Scientist: The target is a CcdB family protein from Sphingomonas sp.

Target sequence: MAQFDAVKLRSGEFVVVLQSDLVDYLPTRLVAPLVPIDEAPSKVDRLNPIVTIDGRQYLIAVHLAATVPARQIGPTEMMLRDYDFMIKAALDILISGF

Starting binder sequence: SNILYAIIEELYSINEKLLKYLKKNGGSKEDIEITKKMMDTLEELPKEIEKGNYTEVKLVLIEIITGIPMIAQ

Predicted starting complex, target first:
Amino acid sequence: MAQFDAVKLRSGEFVVVLQSDLVDYLPTRLVAPLVPIDEAPSKVDRLNPIVTIDGRQYLIAVHLAATVPARQIGPTEMMLRDYDFMIKAALDILISGF
Amino acid sequence: SNILYAIIEELYSINEKLLKYLKKNGGSKEDIEITKKMMDTLEELPKEIEKGNYTEVKLVLIEIITGIPMIAQ
Repeated sequence: MAQFDAVKLRSGEFVVVLQSDLVDYLPTRLVAPLVPIDEAPSKVDRLNPIVTIDGRQYLIAVHLAATVPARQIGPTEMMLRDYDFMIKAALDILISGF
Repeated sequence: SNILYAIIEELYSINEKLLKYLKKNGGSKEDIEITKKMMDTLEELPKEIEKGNYTEVKLVLIEIITGIPMIAQ
């Protein structure tokens, strides 16, 4: 499991790992939901990058980022590192207030 | 920026106090090691700031802030 991996939680939720590799020893992981585009809100902006995973489009709901226990993380379904600039830009919008 | 350095210093101080508390009150070896690793990470963040990696630094600080309560109980 590495930063920007798409994984399923034990609860079955599909998420992207935001957790920095610099703190991969923590017992927690910061994650954001991957929402199928047909279930997503009608208004999508830079805070919600769109990615393709196995031919399906998902919105990364960065504004819904949450912390889960590390043991909730399942196997990597896809590595989204090619989208790192886009995901980091969305994070920057969310956390630019400090 | 001055804010990032101030947050780094504050978190380092918090972790110093946490480390002393864990050692004095029978904290697990795992929790002690994680606390030491957080202090090491905080010492490296100024280098990331100098590289211009501000988003990654802010993310790391948020992740440390949220990780501390999990160690404390």

All structures and outcomes here are model predictions, not experimental results.

Is p.Ile7Phe+p.Met38Arg predicted to be favourable for binding?

Colleague: No, highly unfavourable. In the starting design, our reference, Ile7 in helix 1 rests against target Phe98, and Met38 in helix 2 against target Tyr25 and Leu26. The variant has no reliable placement. Extra bulk at 7 or charge at the greasy 38 site could be responsible.

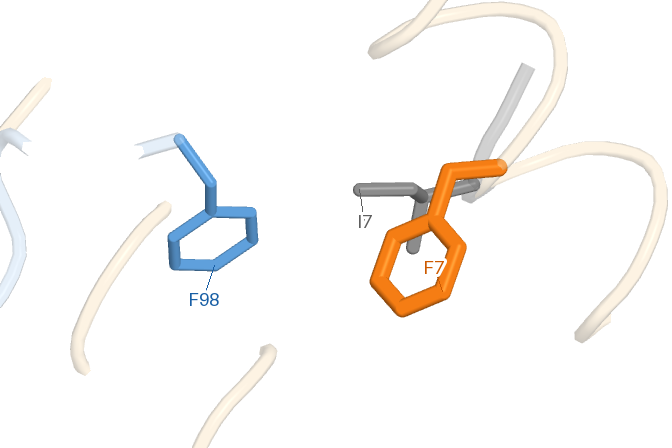
The p.Ile7Phe site by target Phe98, overlaid on the reference pose, with the old side chain gray, the new orange and target residues blue. The close-ups each come from a single predicted structure, whose polar contacts are dashed; the text follows the consensus of the predictions, so the two can differ.

Scientist: Does p.Val60Tyr+p.Glu63Ser strengthen or weaken the modelled complex?

Colleague: It weakens it greatly, leaving the pose uncertain. Both sites are in helix 3. In the reference, Val60 contacts target Leu22, while Glu63 lies against target Gln19 and Val23 and hydrogen-bonds to the target's Ser20 backbone. Tyrosine may be too large, or serine too short.

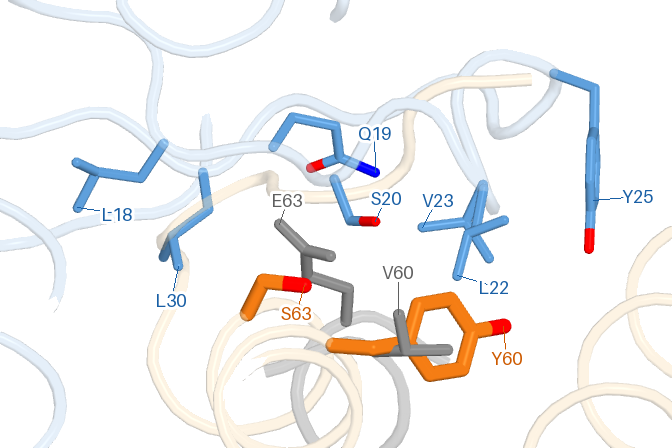
Overlay of p.Val60Tyr+p.Glu63Ser near target Gln19, Ser20, Leu22 and Val23.

Scientist: What is the predicted binding consequence of p.Leu45Ala+p.Glu56Asp?

Colleague: Decline, and a steep one, with no dependable pose. Leu45 in helix 2 only grazes target Leu22, but might support the binder's fold. Glu56 in helix 3 hydrogen-bonds to target Ser20, which the shorter aspartate may struggle to reach.

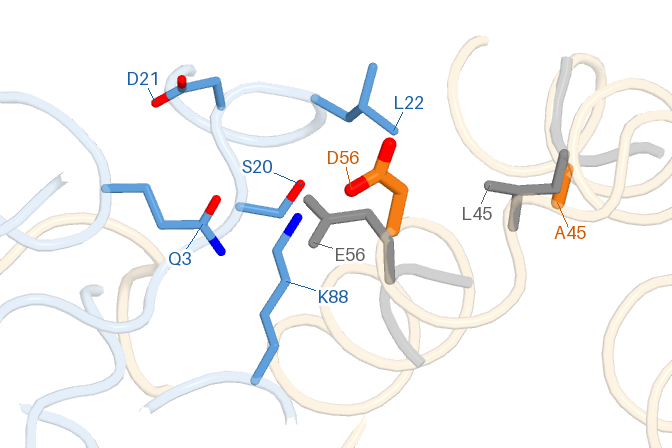
Overlay of p.Leu45Ala+p.Glu56Asp near target Ser20, Leu22 and Lys88.

Scientist: Is p.Glu63Asp+p.Ile64Arg expected to help binding?

Colleague: No, it hurts badly, and the model cannot settle on a pose. Aspartate keeps the charge at 63, whereas arginine replaces Ile64's hydrophobic contact with target Val23 by a long, charged group. That is the harsher substitution, though this pair cannot establish blame.

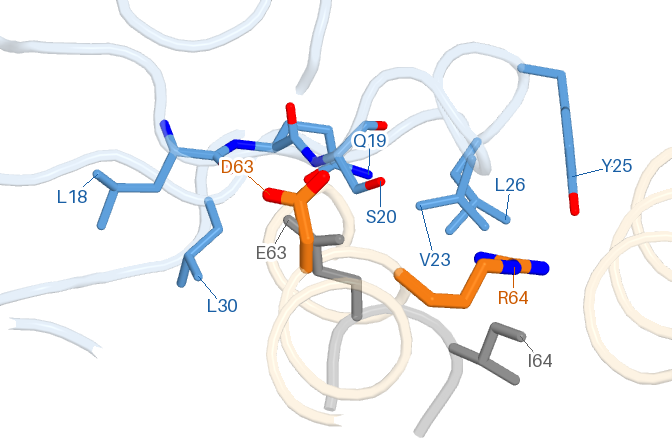
Overlay of p.Glu63Asp+p.Ile64Arg near target Gln19, Ser20 and Val23.

Scientist: Is the predicted complex stronger or weaker with p.Lys37Asn+p.Leu59Phe?

Colleague: Much weaker, with no trustworthy docking. Lys37 in helix 2 lies along target Tyr25 and shares a backbone hydrogen bond with it; asparagine offers less packing surface. Leu59 in helix 3 lightly touches target Gln3, Leu18, Ser20, Leu30, Leu91 and Ile95, a recess that a ring might overfill.

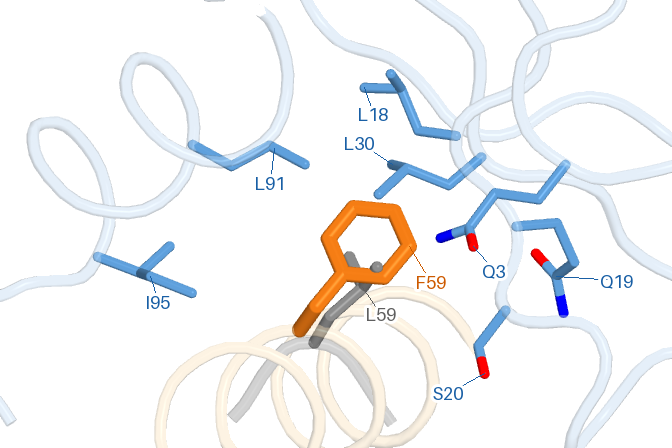
Overlay of p.Leu59Phe among target Leu18, Leu30, Leu91 and Ile95.

Scientist: How would you sum up the computed effect of p.Leu45Gln+p.Glu63Thr?

Colleague: A sharp decline, without a credible pose. Glutamine makes the hydrophobic 45 site polar, and threonine may not reproduce Glu63's hydrogen bond to the target's Ser20 backbone. Either could matter.

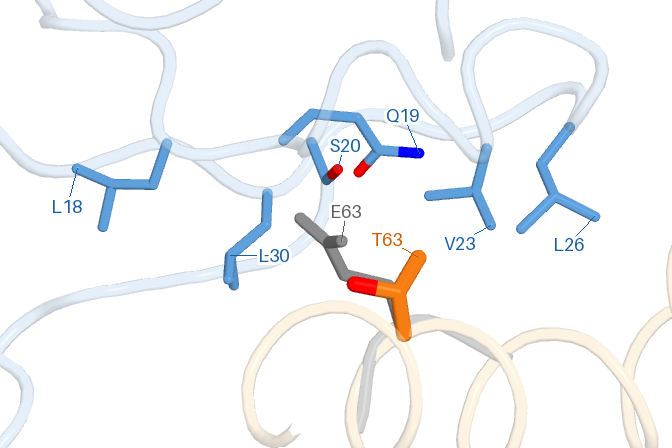
Close-up of p.Glu63Thr with target Gln19, Ser20 and Val23.

Scientist: Do the predictions favour p.Ile7Met+p.Leu59Val?

Colleague: No, it is unfavourable, though a pose survives. Met7 keeps the contact with target Phe98. Val59 still brushes target Leu18, Leu91 and Ile95, but no longer Gln3, Ser20 or Leu30. Underfilling that recess is plausible, although Met7 may contribute.

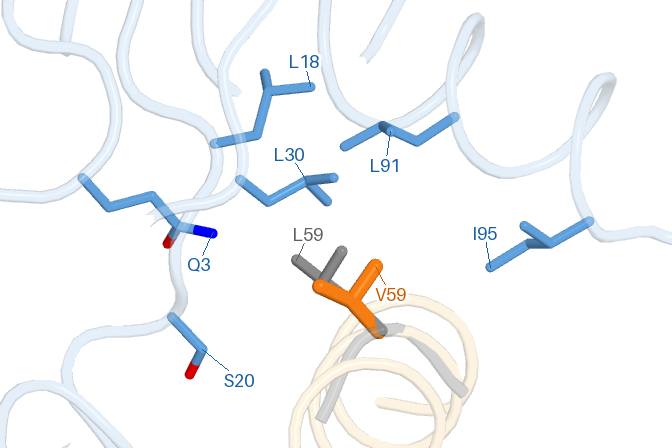
Close-up of p.Leu59Val with target Leu18, Leu30, Leu91 and Ile95.

Scientist: Does p.Glu56Val+p.Met70Gln tighten or loosen the modelled complex?

Colleague: It loosens it greatly. Val56 cannot make the hydrogen bond to target Ser20 and merely skims target Leu22. Gln70, in helix 3, contacts target Thr28 as methionine does. Elsewhere, the binder's Ile7 loses its packing against target Phe98, and its Lys58 loses a hydrogen bond to that residue's backbone, suggesting a wider shift.

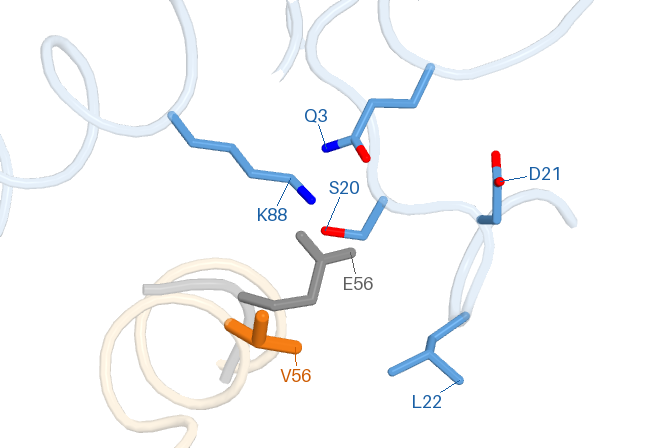
Close-up of p.Glu56Val with target Ser20, Leu22 and Lys88.

Scientist: What is the prediction for p.Glu56Leu+p.Leu59Ser?

Colleague: Decline, a severe one, with the placement unresolved. Leucine cannot supply Glu56's hydrogen bond to target Ser20, and serine puts a small polar group into Leu59's largely hydrophobic surroundings. Both could cost binding.

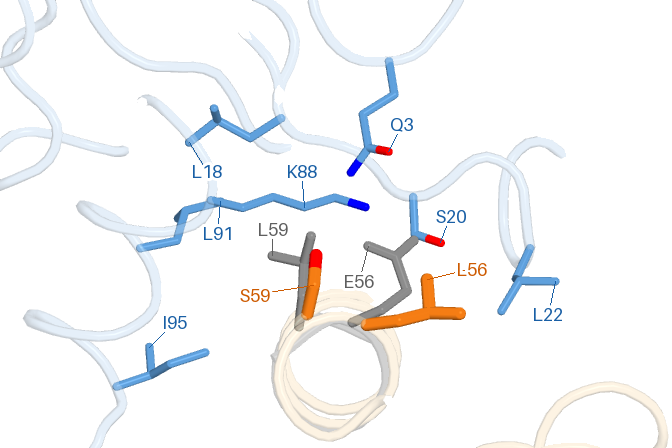
Overlay of p.Glu56Leu+p.Leu59Ser near target Leu18, Ser20, Leu91 and Ile95.

Scientist: Is p.Glu63Val+p.Met70Leu a favourable change in the model?

Colleague: No, unfavourable. Val63 retains the packing against target Gln19 and Val23 but lacks the hydrogen bond to target Ser20. Leu70 makes no persistent target contact, and the binder's Ile7 loses target Phe98. So packing at 63 can survive without an acid, but the cost can't be divided between the mutations.

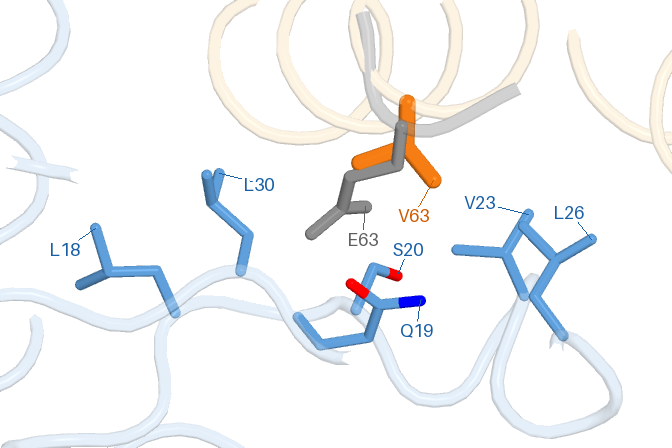
Close-up of p.Glu63Val with target Gln19, Ser20 and Val23.

Scientist: Should p.Ile34Trp+p.Leu59Trp strengthen or weaken the computed complex?

Colleague: Weaken it, drastically, and no convincing pose emerges. In the reference, Ile34 in helix 2 sits against target Tyr25. Tryptophan might crowd that contact or, like phenylalanine, be too big for the recess around 59.

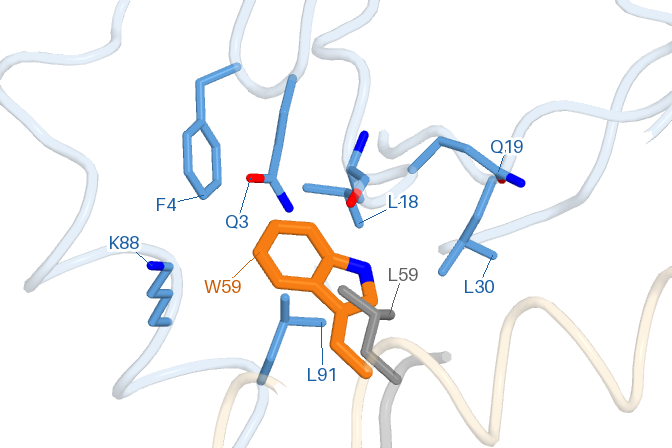
Close-up of p.Leu59Trp with target Gln3, Leu18, Leu30 and Leu91.

Scientist: Briefly, what is the expected binding consequence of p.Val60Ala+p.Glu63Asp?

Colleague: A large decline, with the binding mode undetermined. Alanine offers less surface to target Leu22 than Val60, and aspartate shortens the acid facing target Ser20. Variants with a larger or a smaller residue at 60 both fare poorly, but both also alter 63.

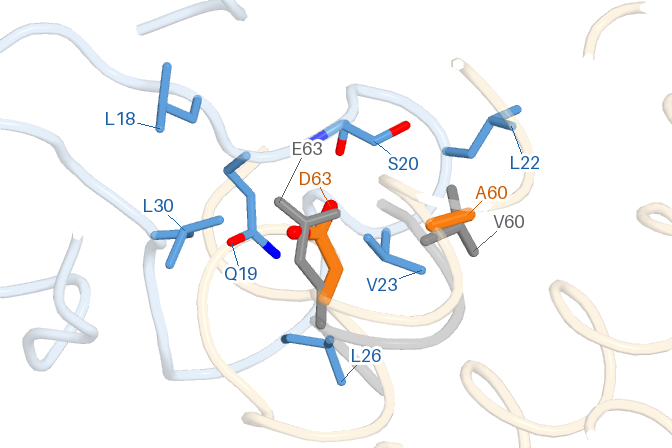
Overlay of p.Val60Ala+p.Glu63Asp near target Ser20, Leu22 and Val23.

Scientist: Is p.Thr41Leu+p.Lys58Met predicted to benefit binding?

Colleague: No, it is very unfavourable and yields no firm pose. Thr41 in helix 2 hydrogen-bonds to target Tyr25 and the target's Leu22 backbone. Lys58 in helix 3 lies against target Ile95 and Phe98, bonding to the latter's backbone. Both replacements discard the polar groups that probably make these bonds.

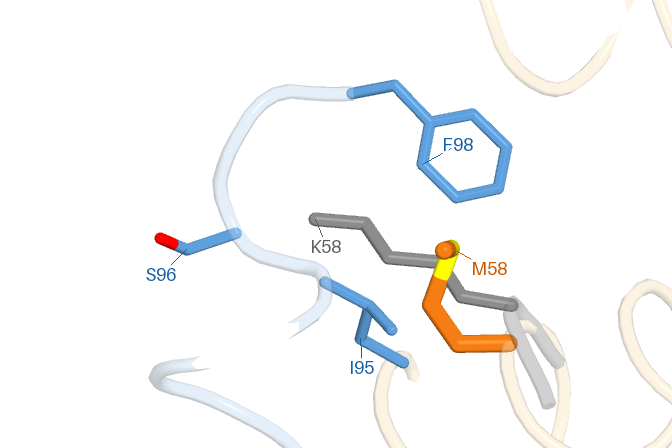
Overlay of p.Lys58Met near target Ile95, Ser96 and Phe98.

Scientist: Does p.Ile34Tyr+p.Lys58Phe make the predicted complex stronger or weaker?

Colleague: Far weaker, with no reliable orientation. Ile34 and Lys58 already adjoin aromatic target residues, Tyr25 and Phe98 respectively, but added rings need room to stack. Phenylalanine also lacks lysine's hydrogen-bonding amine.

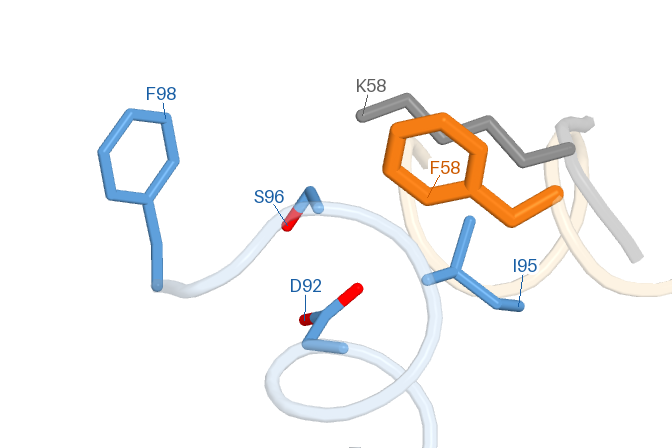
Close-up of p.Lys58Phe with target Asp92, Ile95 and Phe98.

Scientist: What word describes the modelled effect of p.Lys58Asp+p.Glu63Arg?

Colleague: Decline, a major one, and the pose is again in doubt. Both charges reverse. Aspartate lacks Lys58's long stem for contacting target Ile95, and arginine is bulkier than Glu63 and a poor hydrogen-bond acceptor, which may not suit the target loop around Ser20.

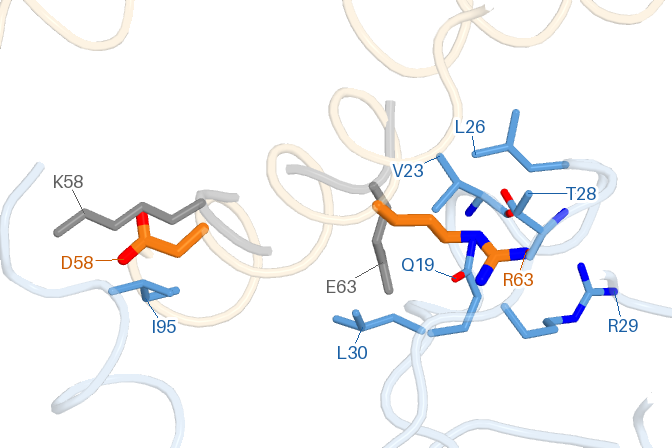
Overlay of p.Lys58Asp+p.Glu63Arg near target Gln19, Val23 and Ile95.

Scientist: Is p.Lys37Phe+p.Glu63Asn favourable for predicted binding?

Colleague: No, strongly unfavourable, with no well-defined pose. A rigid ring replaces flexible Lys37 beside target Tyr25, and a shorter, neutral amide replaces Glu63 beside target Ser20. Without new contacts to inspect, the cause stays open.

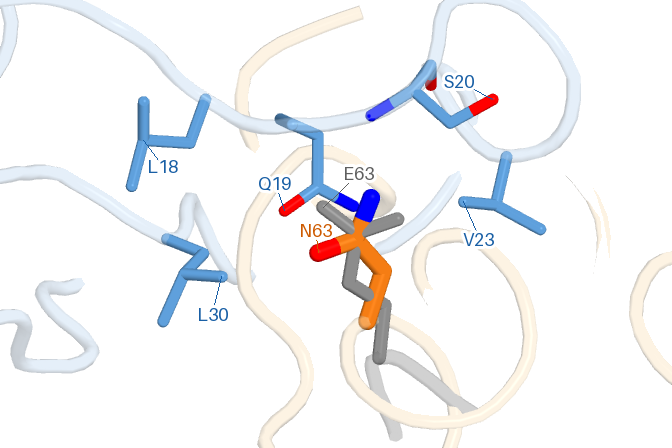
Overlay of p.Glu63Asn near target Gln19, Ser20 and Val23.

Scientist: Does p.Glu63Asp+p.Met70Tyr strengthen or weaken the modelled complex?

Colleague: It strengthens it, and this variant becomes the reference. Asp63 preserves the packing against target Gln19 and Val23 and the hydrogen bond to the target's Ser20 backbone. Tyr70 keeps the contact with target Thr28, and the binder's Thr66 now meets target Thr67. Meanwhile, binder Ile34 loses target Tyr25, and binder Thr41 loses its bond to target Leu22.

The broader ring may seat this end of helix 3 better, though neither mutation is isolated. Since Asp63 is tolerated here, suspicion in its earlier pairings shifts to Arg64 and Ala60, unless Tyr70 is compensating for it.

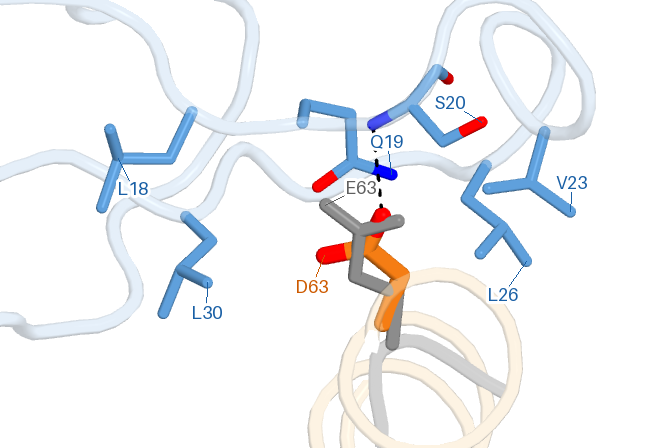
Close-up of p.Glu63Asp with target Gln19, Ser20 and Val23.

Scientist: What is predicted for p.Lys37Arg+p.Gly67Ala on that reference?

Colleague: Improvement, and both mutations are carried forward. Arg37 keeps lysine's packing and backbone hydrogen bond with target Tyr25. The binder's Gly67, in helix 3, hardly reaches target Thr28, whereas Ala67 nestles against target Leu26. Binder Ile34 and Ile71 gain contact with target Pro27, and binder Tyr70 with target Pro69. Alanine's methyl may fill a gap and steady the helix, but arginine could share the credit.

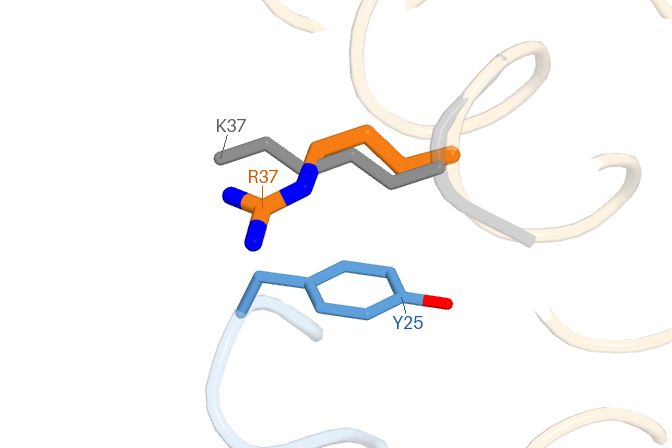
Close-up of p.Lys37Arg with target Tyr25.

Scientist: Which design is best overall?

Colleague: The one carrying p.Lys37Arg+p.Glu63Asp+p.Gly67Ala+p.Met70Tyr. It is predicted to bind far better than the starting design, with a confidently modelled interface.

Final binder sequence: SNILYAIIEELYSINEKLLKYLKKNGGSKEDIEITKRMMDTLEELPKEIEKGNYTEVKLVLIDIITAIPYIAQ

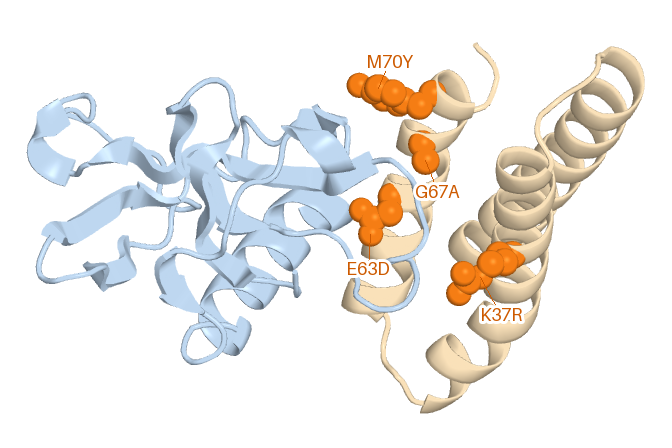
The whole final complex, with the target pale blue, the binder pale orange and side chains that differ from the start as orange spheres.

Scientist: What does this target want from a binder?

Colleague: The predictions favour close coverage of its loop from Gln19 to Pro27. From binder helix 2, that means hydrophobic Ile34 and Met38, a long basic residue at 37 and hydrogen-bonding Thr41, all around target Tyr25. From helix 3, it means acids at 56 and 63 bonding to target Ser20, with aliphatic Leu59, Val60 and Ile64 against target Ser20, Leu22 and Val23 respectively, and Ala67 and Ile71 against target Leu26 and Pro27.

On one flank, the target's helix takes a hydrogen bond from binder Thr55 at Asp92, a salt bridge from binder Glu56 at Lys88, and packing from binder Lys58 and Ile62 at Ile95. On the other, binder Thr66 and Tyr70 hydrogen-bond to target Thr67, with the tyrosine ring covering target Thr28 and Pro69.

The predictions disfavour rings at binder positions 34, 37 and 58 to 60, smaller residues at 59 or 60, arginine at 38 or 64, and loss of the polar groups at 41, 56, 58 or 63. Because every variant pairs two mutations, each of these preferences is an inference.